# Designing a nanobody against GABA type A receptor associated protein like 1

Target, GABA type A receptor associated protein like 1: LRSIMKFQYKEDHPFEYRKKEGEKIRKKYPDRVPVIVEKAPKARVPDLDKRKYLVPSDLTVGQFYFLIRKRIHLRPEDALFFFVNNTIPPTSATMGQLYEDNHEEDYFLYVAYSDESVYGK

Starting nanobody, numbered sequentially along the chain: QVQLQESGGGLVQAGGSLRLSCAASGSTDGIDIMGWYRQAPGKQRELVAAISTEGITEYANSVKGRFTISRDNAANTVYLQMNSLKPEDTAVYYCNVVKEEGGDIISMYWGQGTQVTVSS

Predicted structure:
Amino acid sequence: LRSIMKFQYKEDHPFEYRKKEGEKIRKKYPDRVPVIVEKAPKARVPDLDKRKYLVPSDLTVGQFYFLIRKRIHLRPEDALFFFVNNTIPPTSATMGQLYEDNHEEDYFLYVAYSDESVYGK
Amino acid sequence: QVQLQESGGGLVQAGGSLRLSCAASGSTDGIDIMGWYRQAPGKQRELVAAISTEGITEYANSVKGRFTISRDNAANTVYLQMNSLKPEDTAVYYCNVVKEEGGDIISMYWGQGTQVTVSS
Repeated sequence: LRSIMKFQYKEDHPFEYRKKEGEKIRKKYPDRVPVIVEKAPKARVPDLDKRKYLVPSDLTVGQFYFLIRKRIHLRPEDALFFFVNNTIPPTSATMGQLYEDNHEEDYFLYVAYSDESVYGK
Repeated sequence: QVQLQESGGGLVQAGGSLRLSCAASGSTDGIDIMGWYRQAPGKQRELVAAISTEGITEYANSVKGRFTISRDNAANTVYLQMNSLKPEDTAVYYCNVVKEEGGDIISMYWGQGTQVTVSS
């Protein structure tokens, strides 16, 4: 089994706060899904300035990957991997599909990123 | 807001070619990705091709080797060269841009669509 993923957003905000925020976002922006993006433990890549993103359902995982690479200023040769529930999602999936399959009870999708292909290493 | 103007669709024989164009106007600062989606009757809308400002491309497996996406960043225009067309390419093709709105909100803007019909 893969290790439990850790997110600072959950430590900073109690569940009921996160659930109210997730519900509010889904109501206000029905064509978008709320996504938390954080650096995986021990990853040797820059932190993001912001961790909460409202992401269109039709955006592909591959397109979101390139937007995040730009925000953390990676060179084209630098490796980057996404993890959702300790699994690397396929780039051809939409963020809406990923959200529906993987969102938590607070209505957020949680995505970790790392320069390593195994979470936490 | 971003306005998208598509052109180049139409009817073509199998094996033929078409070139789609789409120009973006309006609030074009922050456009990062331009591309094309398509939707055939009874099917979900699917990504066909996308291209970043740096020229990095993504293609659906079904169109690799036949379609080529390109963009003119100065003109905010994206092109799709469609060669070796097949009847299964018949769909409404939608121009699409991905824009970052103030940091944490990502928007997709869509054209009205242009019909591509490939006859056997």

Every structure and every effect on binding described here comes from computation, not experiment.

## Variant 1

Q: What do Gly103→Tyr, Ile106→Trp and Met108→Val do in the binder's CDR3?

A: The calculation strongly disfavors them. Tyr103 reaches target Asp49 and Lys50 but gives up the backbone hydrogen bond to Arg71. Trp106 touches more residues than isoleucine, yet loses its backbone pairing with target Leu54, while Val108 keeps methionine's partners. Added bulk may unseat the loop, though no single mutation can be blamed.

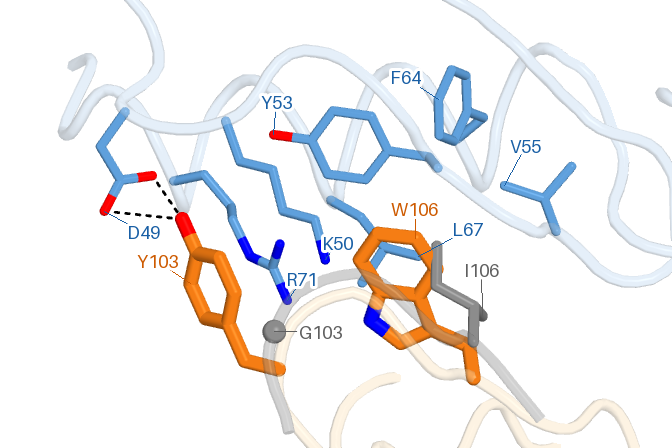
Ile106→Trp and Gly103→Tyr near target Lys50, Tyr53, Phe64 and Arg71, with old side chains gray, new ones orange and target residues blue. In every panel, a dashed line is a polar contact in that particular model; the text counts only contacts that most of the models share.

## Variant 2

Q: How do Gly103→Gln, Asp104→Trp and Met108→Ile fare in the same loop?

A: This variant is much less likely to bind, by the model. Trp104 spreads over target Ile25, Lys52 and Tyr53, and Gln103 shifts its backbone hydrogen bond from Arg71 to Lys50. Ile108 loses target Asp58, and CDR1 sheds some packing against the target helix. The new aromatic contacts apparently fail to compensate.

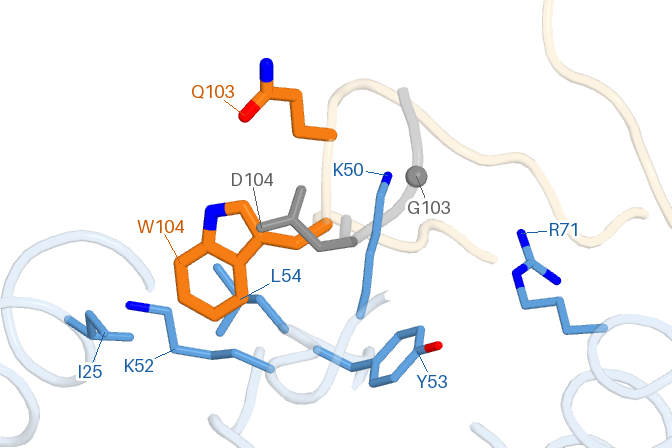
Asp104→Trp and Gly103→Gln beside target Ile25, Lys50, Lys52 and Tyr53.

## Variant 3

Q: What follows from Asp32→Trp in CDR1?

A: It is heavily disfavored by the calculation. Asp32 rests on target Leu67 and forms a salt bridge with Lys70. Tryptophan touches both and adds Phe66, but the bridge goes and binder Ile106 leaves target Phe64. A large ring probably crowds this face of the helix.

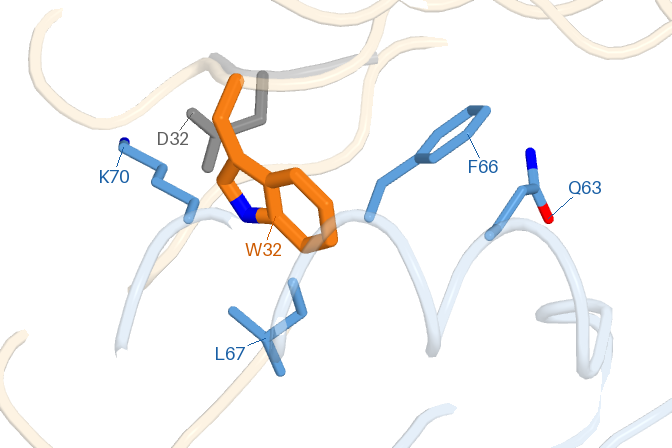
Asp32→Trp against target Phe66, Leu67 and Lys70.

## Variant 4

Q: What about Ala50→Gln and Glu58→His in CDR2, with Ser107→Ile in CDR3?

A: By the model, binding becomes far less likely. His58 drops the hydrogen bond to target Thr60, Ile107 drops the one to Arg32, and Gln50, like alanine, only grazes Gln63. Losing two polar anchors plausibly outweighs the links gained elsewhere.

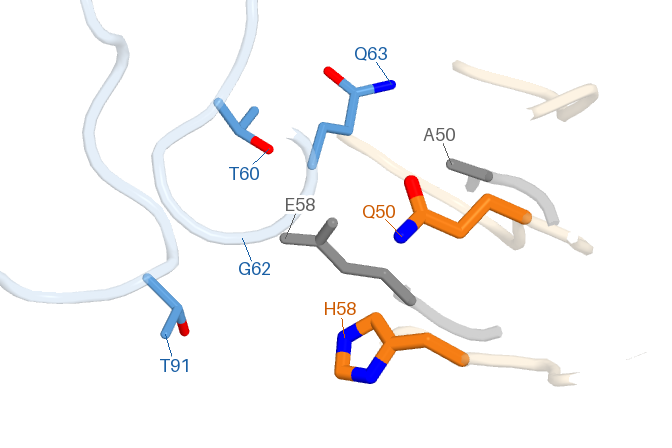
Glu58→His and Ala50→Gln near target Thr60 and Gln63.

## Variant 5

Q: How does Ile33→Trp in CDR1 combine with Ile106→Phe and Met108→Asn?

A: The combination is strongly disfavored by the calculation. Trp33 adds contact with target Phe66, but Phe106 misses Phe64. Asn108 retains only target Pro56, abandoning Asp58 and Leu59. A short polar side chain seems a poor substitute for methionine, although the three effects cannot be separated.

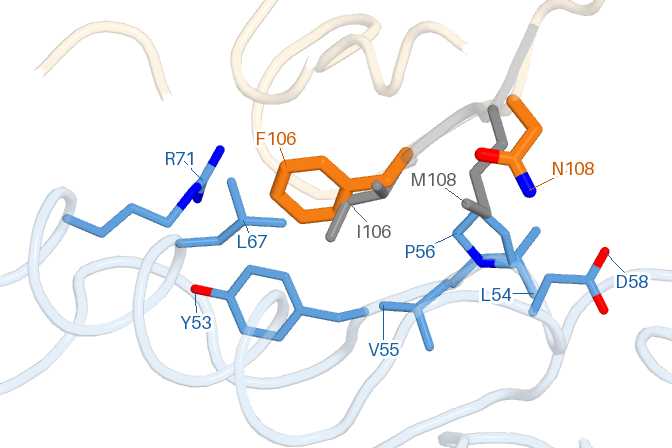
Ile106→Phe and Met108→Asn near target Pro56, Asp58 and Leu67.

## Variant 6

Q: What does Met108→Leu do alone?

A: It leaves the nanobody much less likely to bind, by the model. Leucine meets the same target residues, Pro56, Asp58 and Leu59, so those contacts do not explain the drop. Elsewhere, binder Gly103 and Ile106 lose target Arg71 and Phe64. Methionine's flexible, unbranched chain may fit where a branched one cannot.

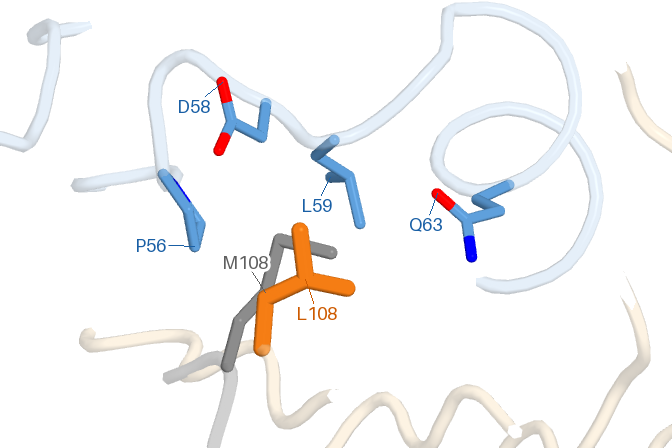
Met108→Leu against target Pro56, Asp58 and Leu59.

## Variant 7

Q: What is the effect of Glu58→Gln in CDR2?

A: The calculation favors it, and this variant becomes the parent. Glutamine keeps the hydrogen bond to target Thr60 and adds packing on Phe66. A neutral amide has glutamate's reach but is easier to strip of water, which may suit a place beside an aromatic ring.

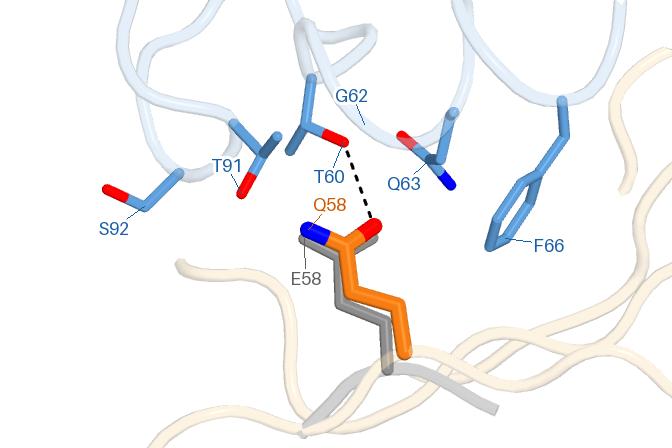
Glu58→Gln near target Thr60, Phe66 and Thr91.

## Variant 8

Q: How does Glu100→Asp in CDR3 compare with the parent?

A: It is about as likely to bind, by the model, and is not carried forward. The shorter acid still forms the salt bridge with target Arg71, suggesting that either length serves.

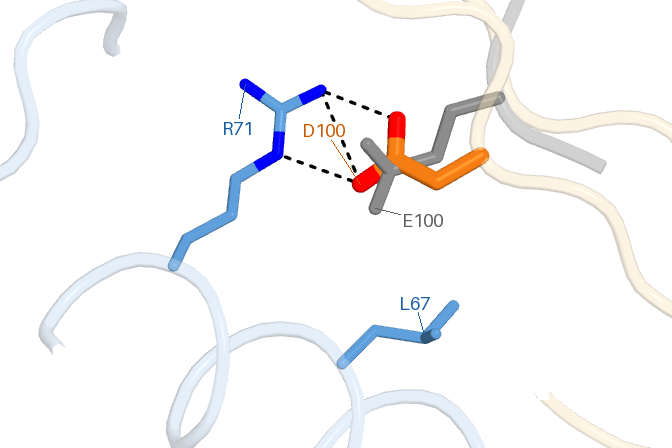
Glu100→Asp beside target Leu67 and Arg71.

## Variant 9

Q: What happens with Asp32→Ala?

A: The calculation neither favors nor disfavors it, so the parent stays. Alanine loses the salt bridge to target Lys70 and merely brushes Leu67, which binder Glu100 now contacts. The bridge appears dispensable, pointing to bulk as tryptophan's problem here.

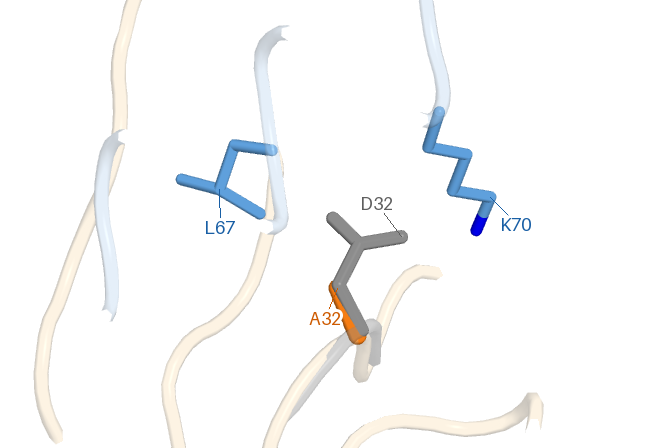
Asp32→Ala near target Leu67 and Lys70.

## Variant 10

Q: And Ile33→Lys, one residue along?

A: Binding is far less likely, by the model. In the parent, Ile33 lies against target Gln63, Phe66 and Leu67. With lysine, no reliable bound arrangement emerges, so its contacts are unknown. A positive charge is presumably costly on this largely hydrophobic patch.

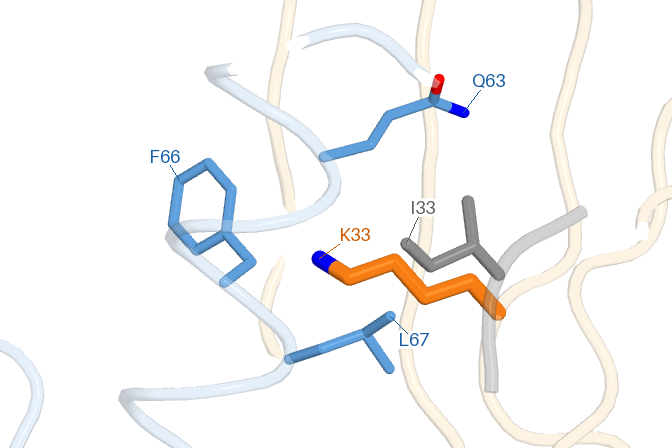
Ile33→Lys with target Gln63, Phe66 and Leu67.

## Variant 11

Q: What comes of combining Asp32→Ala, Gln58→Glu and Gly103→Asp?

A: The set is disfavored by the calculation. Ala32 again gives up target Lys70, while Asp103 touches Lys50 and keeps the backbone bond to Arg71. Glu58 stays on target Phe66 but loses the hydrogen bond to Thr60. Since it reverses an earlier gain, it is the likeliest cause.

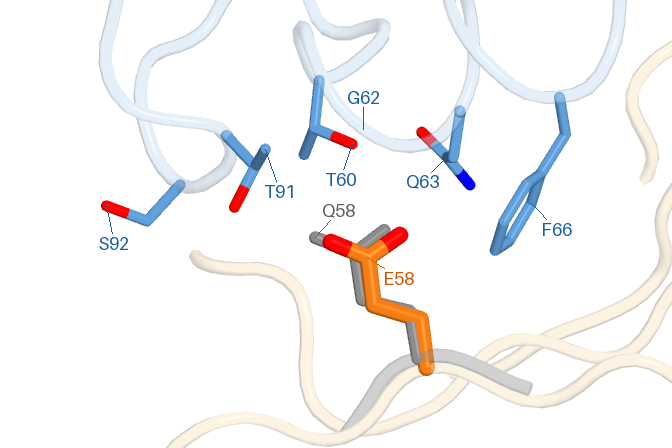
Gln58→Glu near target Thr60, Phe66 and Thr91.

## Variant 12

Q: How does Gly103→Trp fare by itself?

A: The calculation disfavors it sharply. Tryptophan preserves the backbone bond to target Arg71 and adds packing on Lys50, while binder Ile105 loses target Arg32. These small changes hardly explain so large a drop, but the ring may strain the loop.

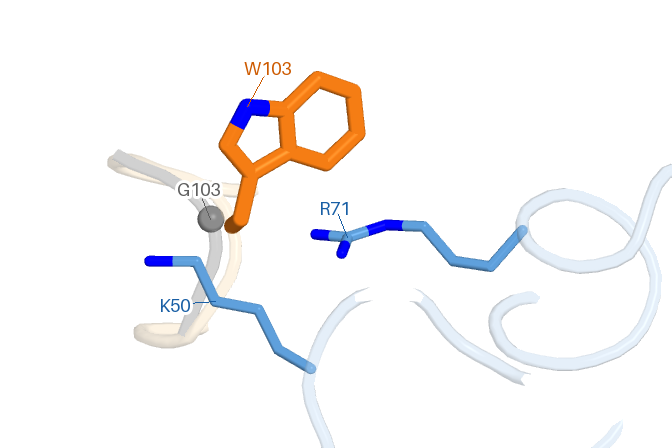
Gly103→Trp near target Lys50 and Arg71.

## Variant 13

Q: What do Gln58→Ser, Asp104→Tyr and Met108→His do together?

A: They make binding much less likely, by the model. Ser58 loses the hydrogen bond to target Thr60, and Tyr104 adds packing on Lys52. His108 hydrogen-bonds to target Asp58 and Gln63, but framework Tyr37 loses its bond to that aspartate's backbone. The new polar contacts seem not to repay what is disturbed.

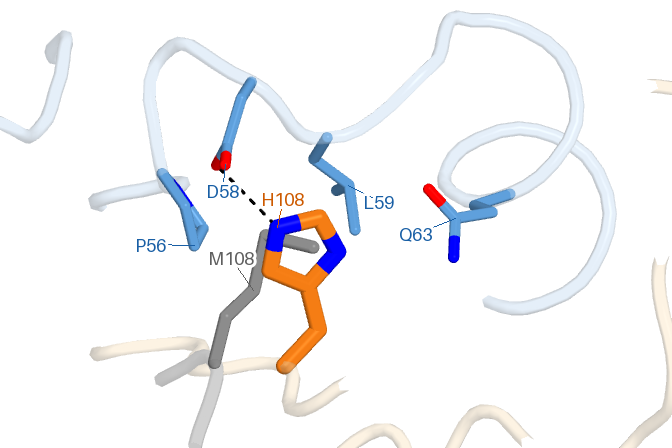
Met108→His among target Pro56, Asp58, Leu59 and Gln63.

## Variant 14

Q: Where does Asp32→Ser leave the design?

A: The calculation rates it about level with the parent, which is retained. Like alanine, serine only skims target Leu67 and Lys70, and binder Glu100 picks up Leu67. Small size appears to matter more here than charge.

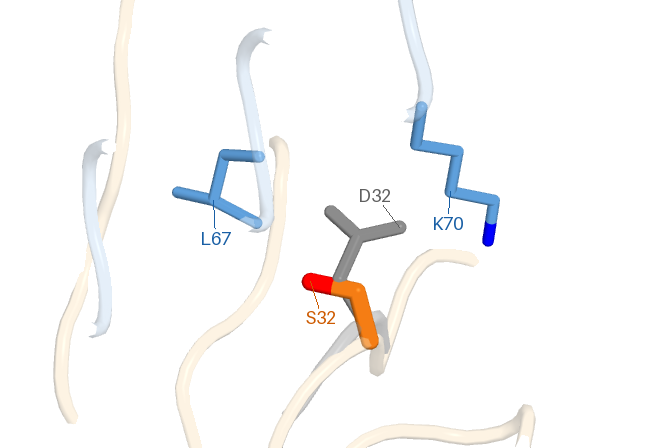
Asp32→Ser near target Leu67 and Lys70.

## Variant 15

Q: What does Gly103→Asp do without other mutations?

A: By the model, binding is about as likely as before, and the parent is unchanged. Aspartate touches target Lys50 and keeps the backbone bond to Arg71, as tryptophan does. A small acid may simply sit better near these basic residues. This result further implicates Gln58→Glu in variant 11.

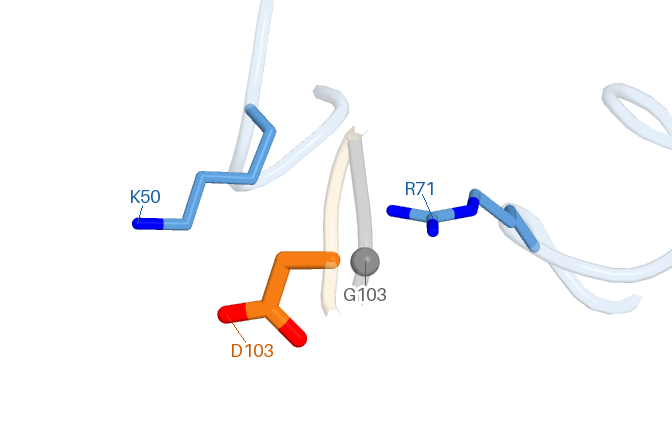
Gly103→Asp near target Lys50 and Arg71.

## Variant 16

Q: How do Ala50→Val and Thr57→Lys in CDR2 fare with Gly103→Ile?

A: They are strongly disfavored by the calculation. Val50 adds target Phe66, Lys57 scarcely reaches it, and Ile103 touches Lys50. Meanwhile, binder Leu47 and Gln58 lose target Thr60, and Tyr37 loses the backbone of target Asp58. The nanobody seems to loosen from that loop, though the responsible mutation is uncertain.

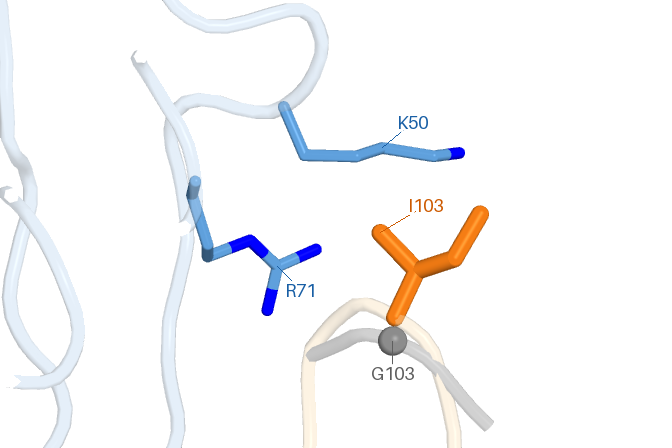
Gly103→Ile near target Lys50 and Arg71.

## Variant 17

Q: What is the result of Asp104→Gly in CDR3?

A: This variant is more likely to bind, by the model, and becomes the parent. Position 104 pairs with target Leu54 through its backbone, which glycine preserves. Binder Val98 gains target Leu67, while Gly103 loses Arg71 and Ile106 loses Phe64. The contacts do not clearly explain the gain, but glycine may let the loop settle more easily against the target strand.

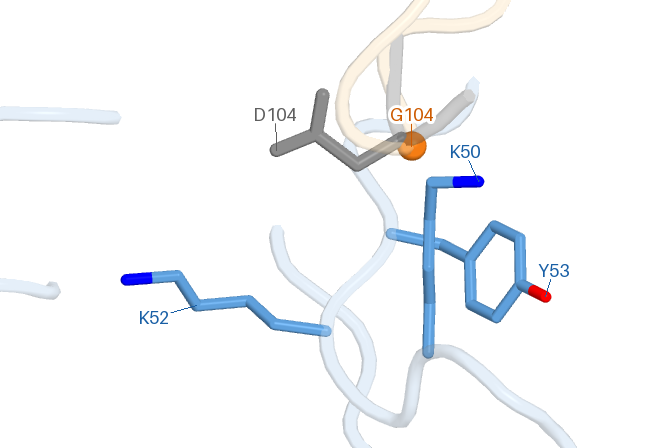
Asp104→Gly near target Lys50, Lys52 and Tyr53.

## Variant 18

Q: What does Ile56→Leu in CDR2 bring with Glu100→Asp and Gly102→Pro in CDR3?

A: The trio is favored by the calculation and is carried forward. Leu56 keeps target Phe66 but leaves Pro76. Asp100 gives up a salt bridge to target Lys50, retains the one to Arg71 and packs on Leu67 and Arg71. Binder Glu101 gains a backbone bond to Arg71, and Ile106 regains Phe64. Pro102 makes no lasting contact but may stiffen the loop. Glu100→Asp alone is neutral in an earlier parent, and the credit here cannot be assigned.

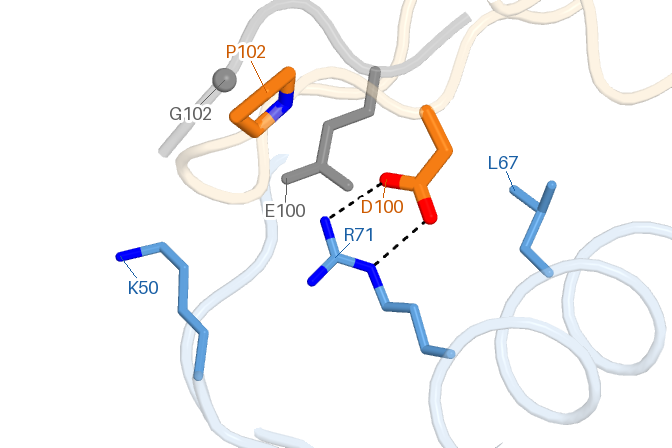
Glu100→Asp and Gly102→Pro near target Lys50, Leu67 and Arg71.

## The resulting design

The best design overall carries Ile56→Leu, Glu58→Gln, Glu100→Asp, Gly102→Pro and Asp104→Gly. By the model, it is far more likely to bind than the starting nanobody, and its interface is predicted with confidence.

Final sequence: QVQLQESGGGLVQAGGSLRLSCAASGSTDGIDIMGWYRQAPGKQRELVAAISTEGLTQYANSVKGRFTISRDNAANTVYLQMNSLKPEDTAVYYCNVVKDEPGGIISMYWGQGTQVTVSS

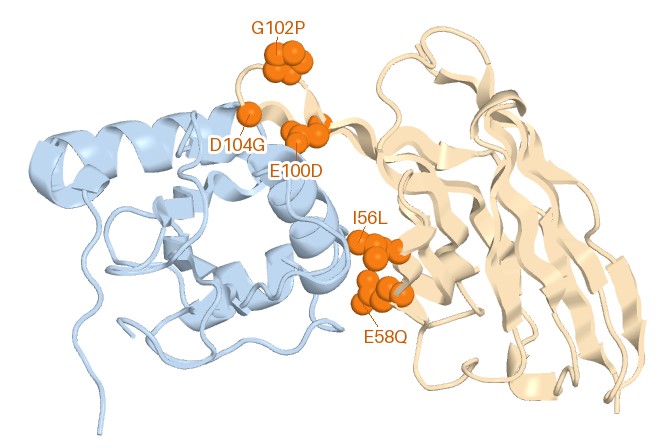
The whole final complex, with the target pale blue, the binder pale orange and side chains that differ from the start as orange spheres.

## What this target wants from a binder

The predictions favor a CDR3 that pairs with the target strand at Leu54 through the backbones of Gly104 and Ile106. Binder Ile106 packs against target Pro56, Phe64 and Leu67, and Ser107 hydrogen-bonds to target Arg32. Flexible Met108 covers target Pro56, Asp58 and Leu59, with framework Tyr37, Arg45 and Trp110 also holding that aspartate.

Along the target helix, they favor aliphatic side chains at binder positions 33 and 56 against Phe66, and an acid at 100 facing Arg71. At binder position 58, they prefer a neutral amide that bonds to target Thr60 while resting on Phe66. Small residues serve at 32, and glycine or aspartate at 103.

The predictions argue against tryptophan at binder positions 32 or 103, lysine at 33, and even leucine at 108. Aromatics at 104 and 106 appear only in disfavored combinations, so they are suspect but untested alone. On this target, a side chain that fits tends to be favored over one that merely touches more.